The starting design was a nanobody, a single antibody domain of 113 residues, modelled against PilT, a bacterial twitching motility protein of type IV pili.

Target sequence: MQLSFVLQAVITQSLLPRIGGGRVPAVEVMVVTPAIRALIREDKVHQIYSAIQAGGKYGMQTMNMSLASLYLKRLITIEDAMRRSPDPNELSELIARQQMQAPARKGF

Starting nanobody: EVQLVESGGGVVQPGGSLRLSCVASRIISSLEFVAWYRQTPGNQRDWLATIFKSGSVYYADSVKGRFTVSRDNAKNTVYLQMNSLRPEDTALYYCRDIGRNYWGQGTLVTVSS

The two are predicted to dock like this:
Amino acid sequence: MQLSFVLQAVITQSLLPRIGGGRVPAVEVMVVTPAIRALIREDKVHQIYSAIQAGGKYGMQTMNMSLASLYLKRLITIEDAMRRSPDPNELSELIARQQMQAPARKGF
Amino acid sequence: EVQLVESGGGVVQPGGSLRLSCVASRIISSLEFVAWYRQTPGNQRDWLATIFKSGSVYYADSVKGRFTVSRDNAKNTVYLQMNSLRPEDTALYYCRDIGRNYWGQGTLVTVSS
Repeated sequence: MQLSFVLQAVITQSLLPRIGGGRVPAVEVMVVTPAIRALIREDKVHQIYSAIQAGGKYGMQTMNMSLASLYLKRLITIEDAMRRSPDPNELSELIARQQMQAPARKGF
Repeated sequence: EVQLVESGGGVVQPGGSLRLSCVASRIISSLEFVAWYRQTPGNQRDWLATIFKSGSVYYADSVKGRFTVSRDNAKNTVYLQMNSLRPEDTALYYCRDIGRNYWGQGTLVTVSS
């Protein structure tokens, strides 16, 4: 039931083949916070991308962050993720950092 | 200190081939996520390919079909095989450990026309 939501956000979706069948969406989400609105007003486009990357607490994510998450959850292949990536080099960096950085805590 | 060392660069005629190597210069931690880049005179550093921990490789469209990346785990070395070279492939070639953000100093490839 999504009828009760009104969001001030920009959402971009890419559908990818799911491992095992079906499709799964990768999504870029920009929530128009006061900070984002100021960047748009000032035409600071390159800073908007960084703000999305840092805006996880507002539900924001870039396409590459979404693709990396789906790959790391084993929902899509690396080939499909890289094919849909707007910046394959950045996507590879995100994946490598997450796979090589040791979290300082245990899992559940 | 771990440093990456590229080697195998040189001068080659158009249509020729070269094989570049990327190896850690000290006692080894493994090279699990390696990317190749090149920088042409004038300022661009272009991503060429990434080899992942699984061994899977993804290539930039500009080099797909001509360049091949491989790994020799026994030597902890990553290779870039470059075939059908063209004058526009003339550049300084770098490898990078993308997980640790270590760069090599580069090896020069010149394709003389």

Residues are numbered sequentially along each chain, not by an antibody scheme. All structures and changes in binding were computed, and none was checked by measurement.

The nanobody sat against a helical surface. Its CDR2 residues Phe52 and Tyr58, with framework Trp47, covered a largely nonpolar patch formed by the target's Ile78, Met82 and Pro88. Phe33 in CDR1 and Ile98 in CDR3 lay against target Ala96. Binder Tyr37 hydrogen-bonded to target Asn89, and binder Arg96 formed a salt bridge with target Glu93. This design was the first template, the running best from which mutants were made and against which they were judged.

## Mutant 1

Phe33→Ser/Thr50→Tyr was predicted to leave affinity about unchanged. Serine gave up the phenyl ring's packing on target Ala96 and Gln99. In CDR2, Thr50 had only grazed target Ser92, whereas tyrosine reached Met82 and Pro88 and hydrogen-bonded to Asn89. The pose shifted, bringing binder Ile98 onto target Ile78 and Met82 while Trp47, Phe52 and Tyr58 lost some packing. Gains and losses may have cancelled, and the template was kept.

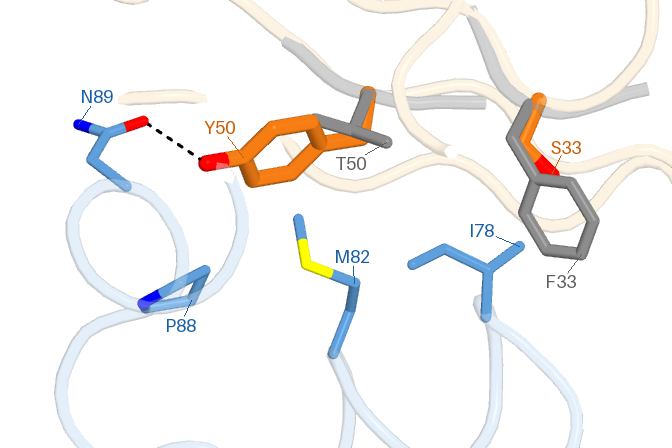
Thr50→Tyr/Phe33→Ser near target Ile78, Met82, Pro88 and Asn89, with the old binder overlaid on the new pose, old side chains gray, new ones orange and target residues blue. In every panel, a dashed line is a polar contact in that particular model; the text counts only contacts that most of the models share.

## Mutant 2

Consider Glu32→Arg/Phe33→Leu/Asp97→Ile. Predicted affinity fell far below the template's, and no reliable pose emerged. Leucine reduced the side chain facing target Ala96 and Gln99. Neither Glu32 nor Asp97 had steadily touched the target, so contacts say little about them, though replacing both acids might have disturbed the binder's loops.

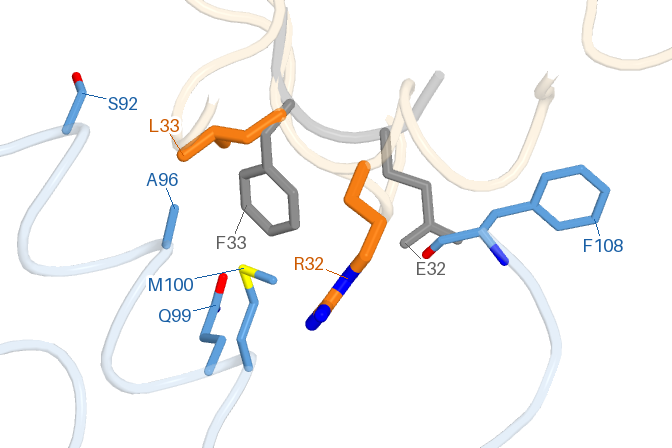
Phe33→Leu/Glu32→Arg with target Ser92, Ala96, Gln99 and Met100.

## Mutant 3

Predicted binding with Phe52→Tyr/Arg100→Val worsened sharply, leaving the placement uncertain. Phe52 had rested on target Ile78, Met82 and Ser92, where an added hydroxyl could have been buried without a partner. Binder Arg100 had only brushed target Met100, but valine also changed the charge and shape of CDR3.

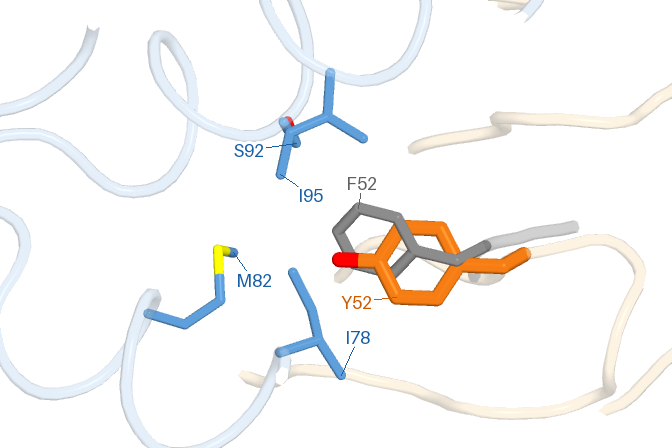
Phe52→Tyr overlaid on the template's pose, beside target Ile78, Met82, Ser92 and Ile95.

## Mutant 4

Thr50→Leu/Ser56→Phe compromised predicted affinity, and the complex could not be modelled with confidence. Both original CDR2 residues were small, polar and only lightly engaged, Thr50 with target Ser92 and Ser56 with Ile78 and Glu79. The larger hydrocarbons may have lacked room, and phenylalanine offered no hydroxyl to the nearby acid.

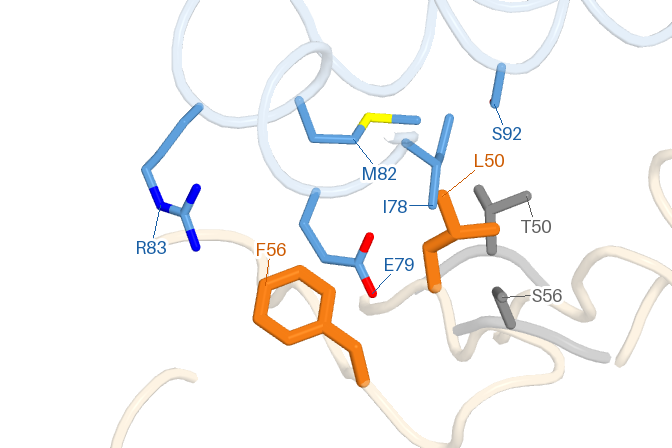
Thr50→Leu/Ser56→Phe with target Ile78, Glu79, Met82 and Ser92.

## Mutant 5

With Ser56→Arg/Tyr58→Asn/Gly99→Ala, expected affinity was greatly lowered, and no dependable pose was found. Asparagine removed the ring that had covered target Met82, Arg83 and Pro88, a plausible cost. Arginine might have paired with target Glu79, but nothing showed that it did. Binder Gly99 had made only glancing contact with target Ala96 and Met100.

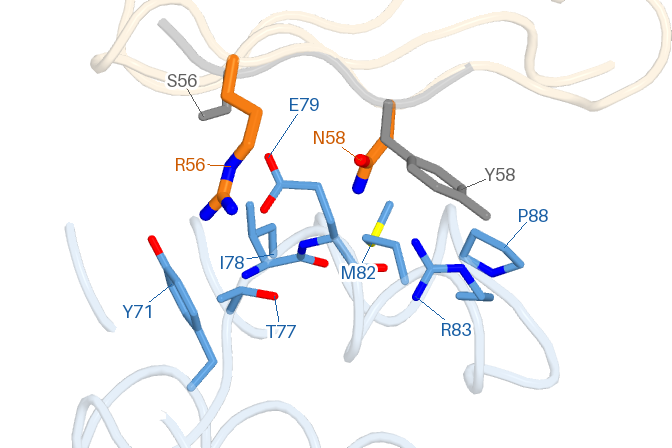
Tyr58→Asn/Ser56→Arg overlaid on the template's pose, near target Glu79, Met82, Arg83 and Pro88.

## Mutant 6

Modelled binding with Phe33→Trp/Thr50→Trp/Phe52→Trp worsened, and the binder had no clear placement. The two phenylalanines had already packed against the target, from Ile78 across to Gln99, with Thr50 near target Ser92. Putting such large rings at neighbouring sites probably crowded the interface.

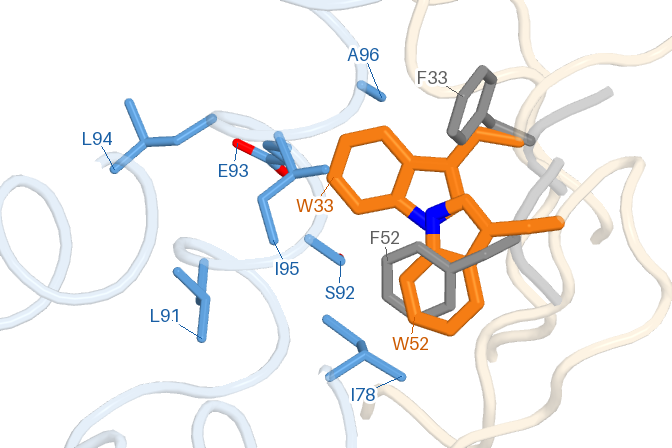
Phe33→Trp/Phe52→Trp overlaid on the template's pose, near target Ile78, Ser92, Ile95 and Ala96.

## Mutant 7

Phe52→Leu/Tyr58→Phe boosted predicted affinity. Leu52 kept target Ile78 and reached Glu79, giving up Met82 and Ser92. Phe58 stayed on target Met82 and Arg83 but left Pro88. Binder Thr50 now packed on Met82, although Tyr37 lost its hydrogen bond to target Asn89. The trimmed side chains may have let CDR2 settle more closely, but neither edit was tested alone.

Both edits were carried forward in the new template. In it, binder Phe33 lay on target Ile78, Ser92 and Ile95, and binder Ser54 hydrogen-bonded to Glu79.

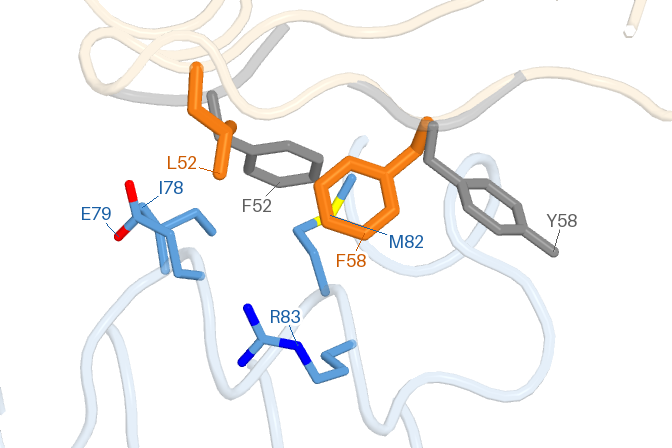
Phe52→Leu/Tyr58→Phe with target Ile78, Glu79, Met82 and Arg83, the old binder overlaid on the new pose.

## Mutant 8

Consider Ser30→Pro/Phe58→Tyr/Ile98→Val. Relative to the template, computed affinity was lowered. The pose shifted: Tyr58 kept target Met82 but traded Arg83 for Pro88, Asn89 and Ser92, while Val98 left Ser92 and only skimmed Ile95 and Gln99. Binder Trp47 came off target Pro88 and Asn89, and Thr50 off Met82. New contacts elsewhere apparently did not compensate. Position 30 had no stable contact before or after.

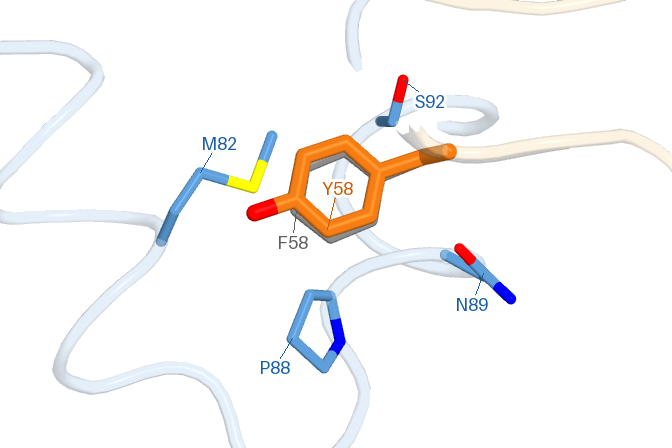
Phe58→Tyr with target Met82, Pro88, Asn89 and Ser92, the old binder overlaid on the new pose.

## Mutant 9

Predicted binding with Leu52→Met/Phe58→Trp/Ile98→Asp deteriorated severely, and no trustworthy pose remained. Aspartate put a charge where isoleucine had packed on target Ser92, close to the acidic Glu93, which could have repelled it. The longer methionine and wider tryptophan may also have upset the fit over target Ile78 and Met82.

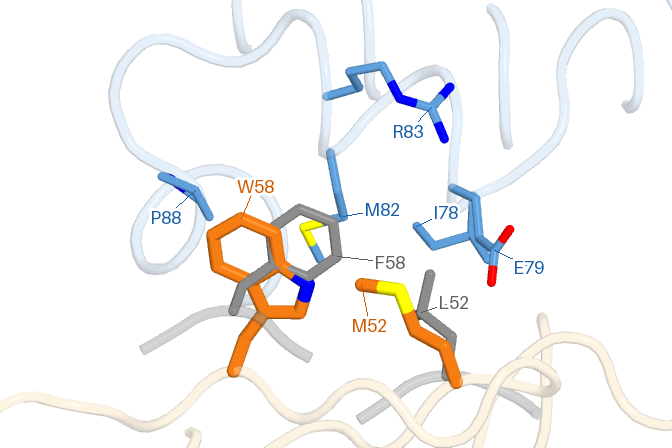
Leu52→Met/Phe58→Trp with target Ile78, Glu79, Met82 and Arg83.

## Mutant 10

Phe33→Val/Thr50→Ile/Leu52→Asp weakened predicted affinity. In a shifted pose, Val33 met target Tyr71 instead of Ile78, Ser92 and Ile95, and Ile50 added Ile78 to its Met82 contact. Asp52 kept Ile78 but lost Glu79. Binder Ser54 also lost its hydrogen bond to Glu79, though Ser56 gained one to that residue's backbone. Repulsion between Asp52 and the target's acid is a possible cause.

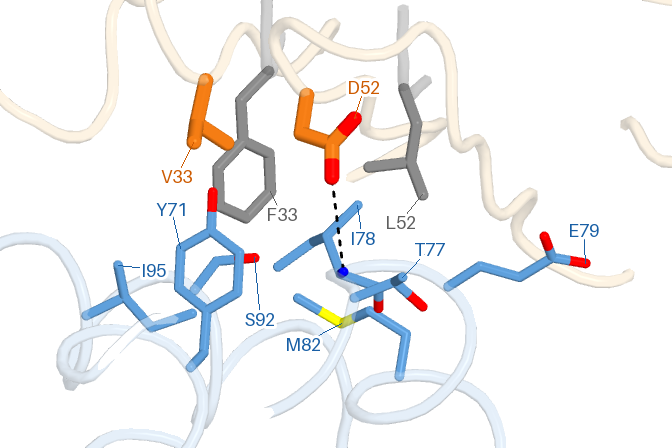
Phe33→Val/Leu52→Asp with target Tyr71, Ile78, Glu79, Ser92 and Ile95.

## Mutant 11

With Leu52→Phe/Phe58→Val/Arg96→Tyr, expected affinity dropped steeply, and the pose was unresolved. Tyrosine could not supply Arg96's positive charge for the salt bridge to target Glu93. Valine offered less surface to target Met82 and Arg83, and position 52 regained its bulk beside Ile78. Any of these could have contributed.

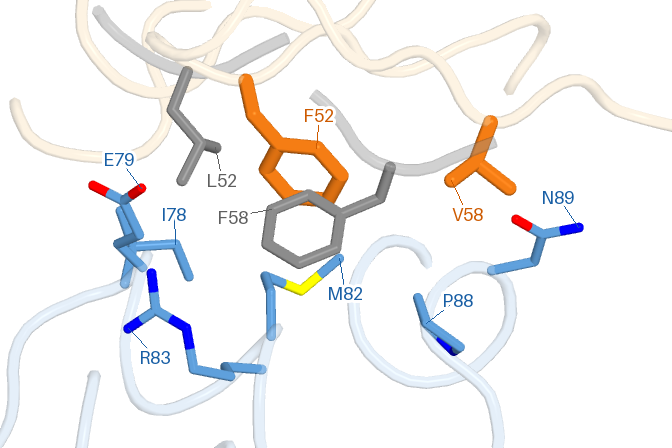
Leu52→Phe/Phe58→Val with target Ile78, Glu79, Met82 and Arg83.

## Mutant 12

Computed binding with Phe33→Glu/Phe58→Tyr/Gly99→Asp became much worse, with no convincing placement. Glutamate replaced a ring lying on target Ile78, Ser92 and Ile95, and aspartate added another acid near target Gln99. Burying charge against nonpolar side chains is costly, and this site already carried Glu79 and Glu93. The effect of the restored hydroxyl near target Met82 could not be separated.

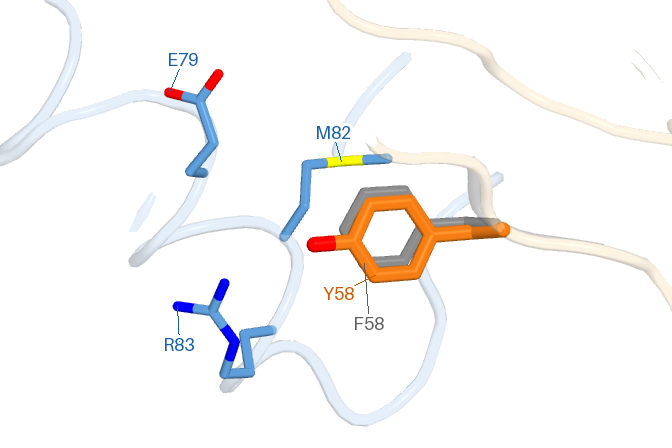
Phe58→Tyr overlaid on the template's pose, beside target Glu79, Met82 and Arg83.

## Mutant 13

Phe33→Leu/Ile98→Val/Gly99→Met raised predicted affinity. Leu33 touched target Ile78 and Ser92 only lightly and no longer packed on Ile95. Binder Met99 took up that contact, where glycine had merely grazed target Gln99. Val98 stayed on target Ser92, and binder Tyr37 regained its hydrogen bond to Asn89.

The flexible, nonpolar methionine may have filled space freed by the smaller neighbours. Leu33 and Val98 had each appeared in a poorer mutant, so their value seemed to depend on context. All three edits passed into the new template, in which Leu52 lay on target Glu79 and Met82.

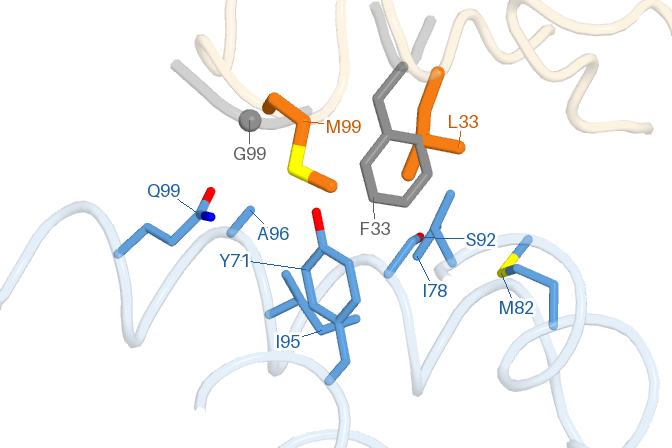
Phe33→Leu/Gly99→Met with target Ile78, Ser92, Ile95 and Gln99.

## Mutant 14

Consider Leu52→Phe/Met99→Lys. Predicted affinity was far lower than the template's, and the binder could not be placed reliably. Lysine resembles methionine in reach but brought a charge to the hydrophobic target Ile95. Phenylalanine, tolerated in the starting design, may have fitted poorly where leucine now met target Glu79 and Met82.

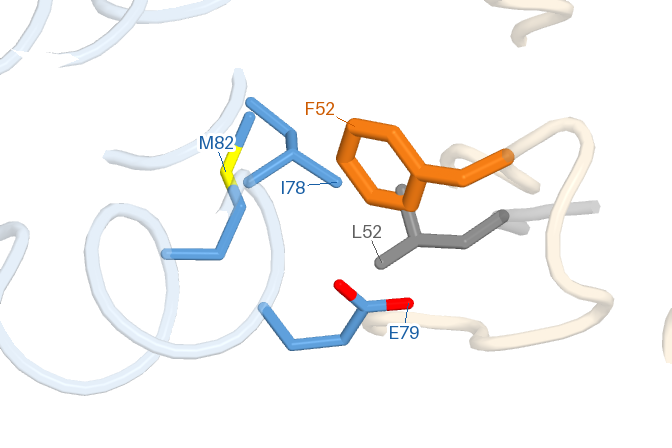
Leu52→Phe with target Ile78, Glu79 and Met82.

## Mutant 15

Modelled binding with Leu33→Met/Met99→Pro worsened. Met33 packed more fully than leucine, reaching target Ile78, Met82 and Ser92. Pro99, however, lost target Ile95 and only brushed Gln99, and its ring would have constrained the CDR3 backbone. Extra packing at position 33 apparently did not offset these changes.

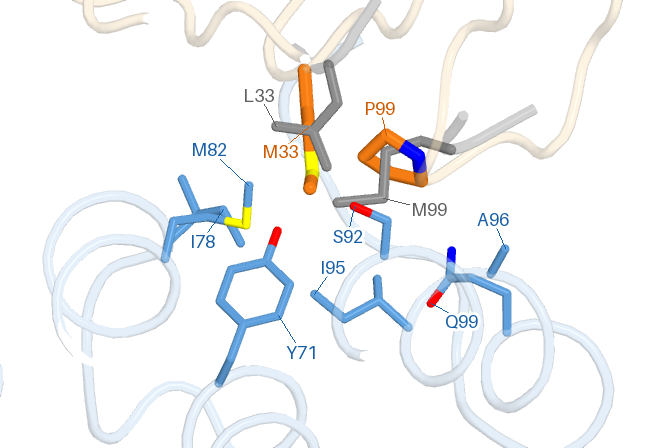
Leu33→Met/Met99→Pro with target Ile78, Met82, Ser92, Ile95 and Gln99.

## Mutant 16

Leu33→Glu/Leu52→Ile severely compromised predicted affinity and gave no credible pose. As in mutant 12, glutamate placed a charge near target Ile78. Isoleucine branches closer to the backbone than leucine and may not have reproduced its fit on target Glu79 and Met82.

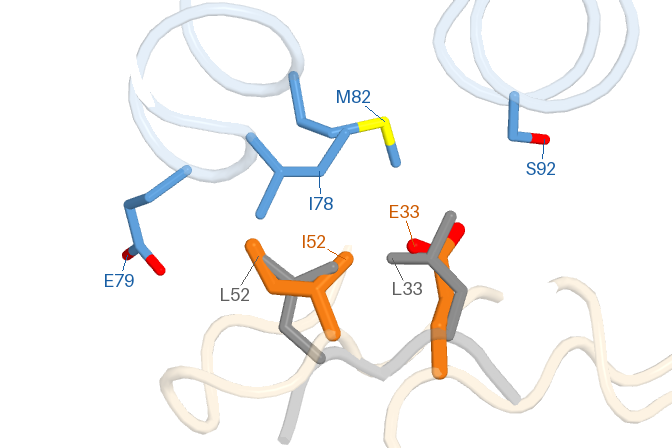
Leu52→Ile/Leu33→Glu overlaid on the template's pose, near target Ile78, Glu79, Met82 and Ser92.

## What the target asks of a binder

The best design overall was mutant 13, carrying Phe33→Leu/Phe52→Leu/Tyr58→Phe/Ile98→Val/Gly99→Met. Its predicted binding was far better than the starting design's, although confidence in its interface was only moderate.

Final nanobody: EVQLVESGGGVVQPGGSLRLSCVASRIISSLELVAWYRQTPGNQRDWLATILKSGSVFYADSVKGRFTVSRDNAKNTVYLQMNSLRPEDTALYYCRDVMRNYWGQGTLVTVSS

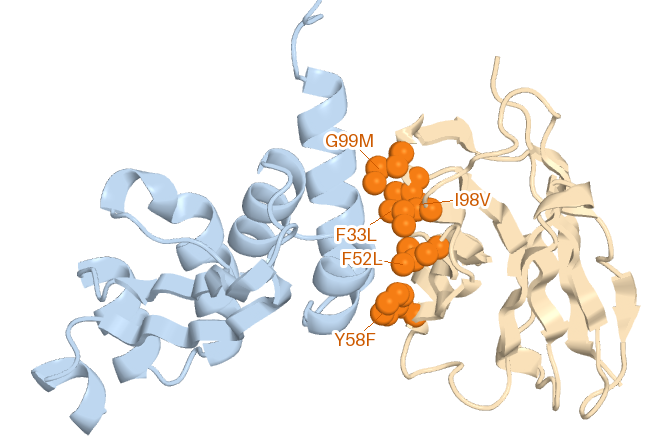
The whole final complex, with the target pale blue, the binder pale orange and side chains that differ from the start shown as orange spheres.

The predictions favored closely fitting, mostly nonpolar side chains over the target's hydrophobic surface. Binder Leu52 and Phe58, helped by the small Thr50, covered target Met82, with Phe58 also reaching Arg83 and Pro88 and Trp47 lying on Pro88 and Asn89. In CDR3, a compact Val98 met target Ser92 and a long, uncharged Met99 met Ile95, with a modest leucine at CDR1 position 33.

The favored design also gave the target's polar residues suitable partners: the hydroxyls of binder Ser54 and Ser56 for Glu79, Tyr37 for Asn89, and the positive Arg96 for Glu93.

The predictions disfavored mutants with acids at binder positions 33, 52, 98 or 99, lysine or proline at 99, large residues at 56, clustered tryptophans, or loss of Arg96 or the ring at 58. Because every mutant combined edits, these preferences describe combinations more securely than single residues.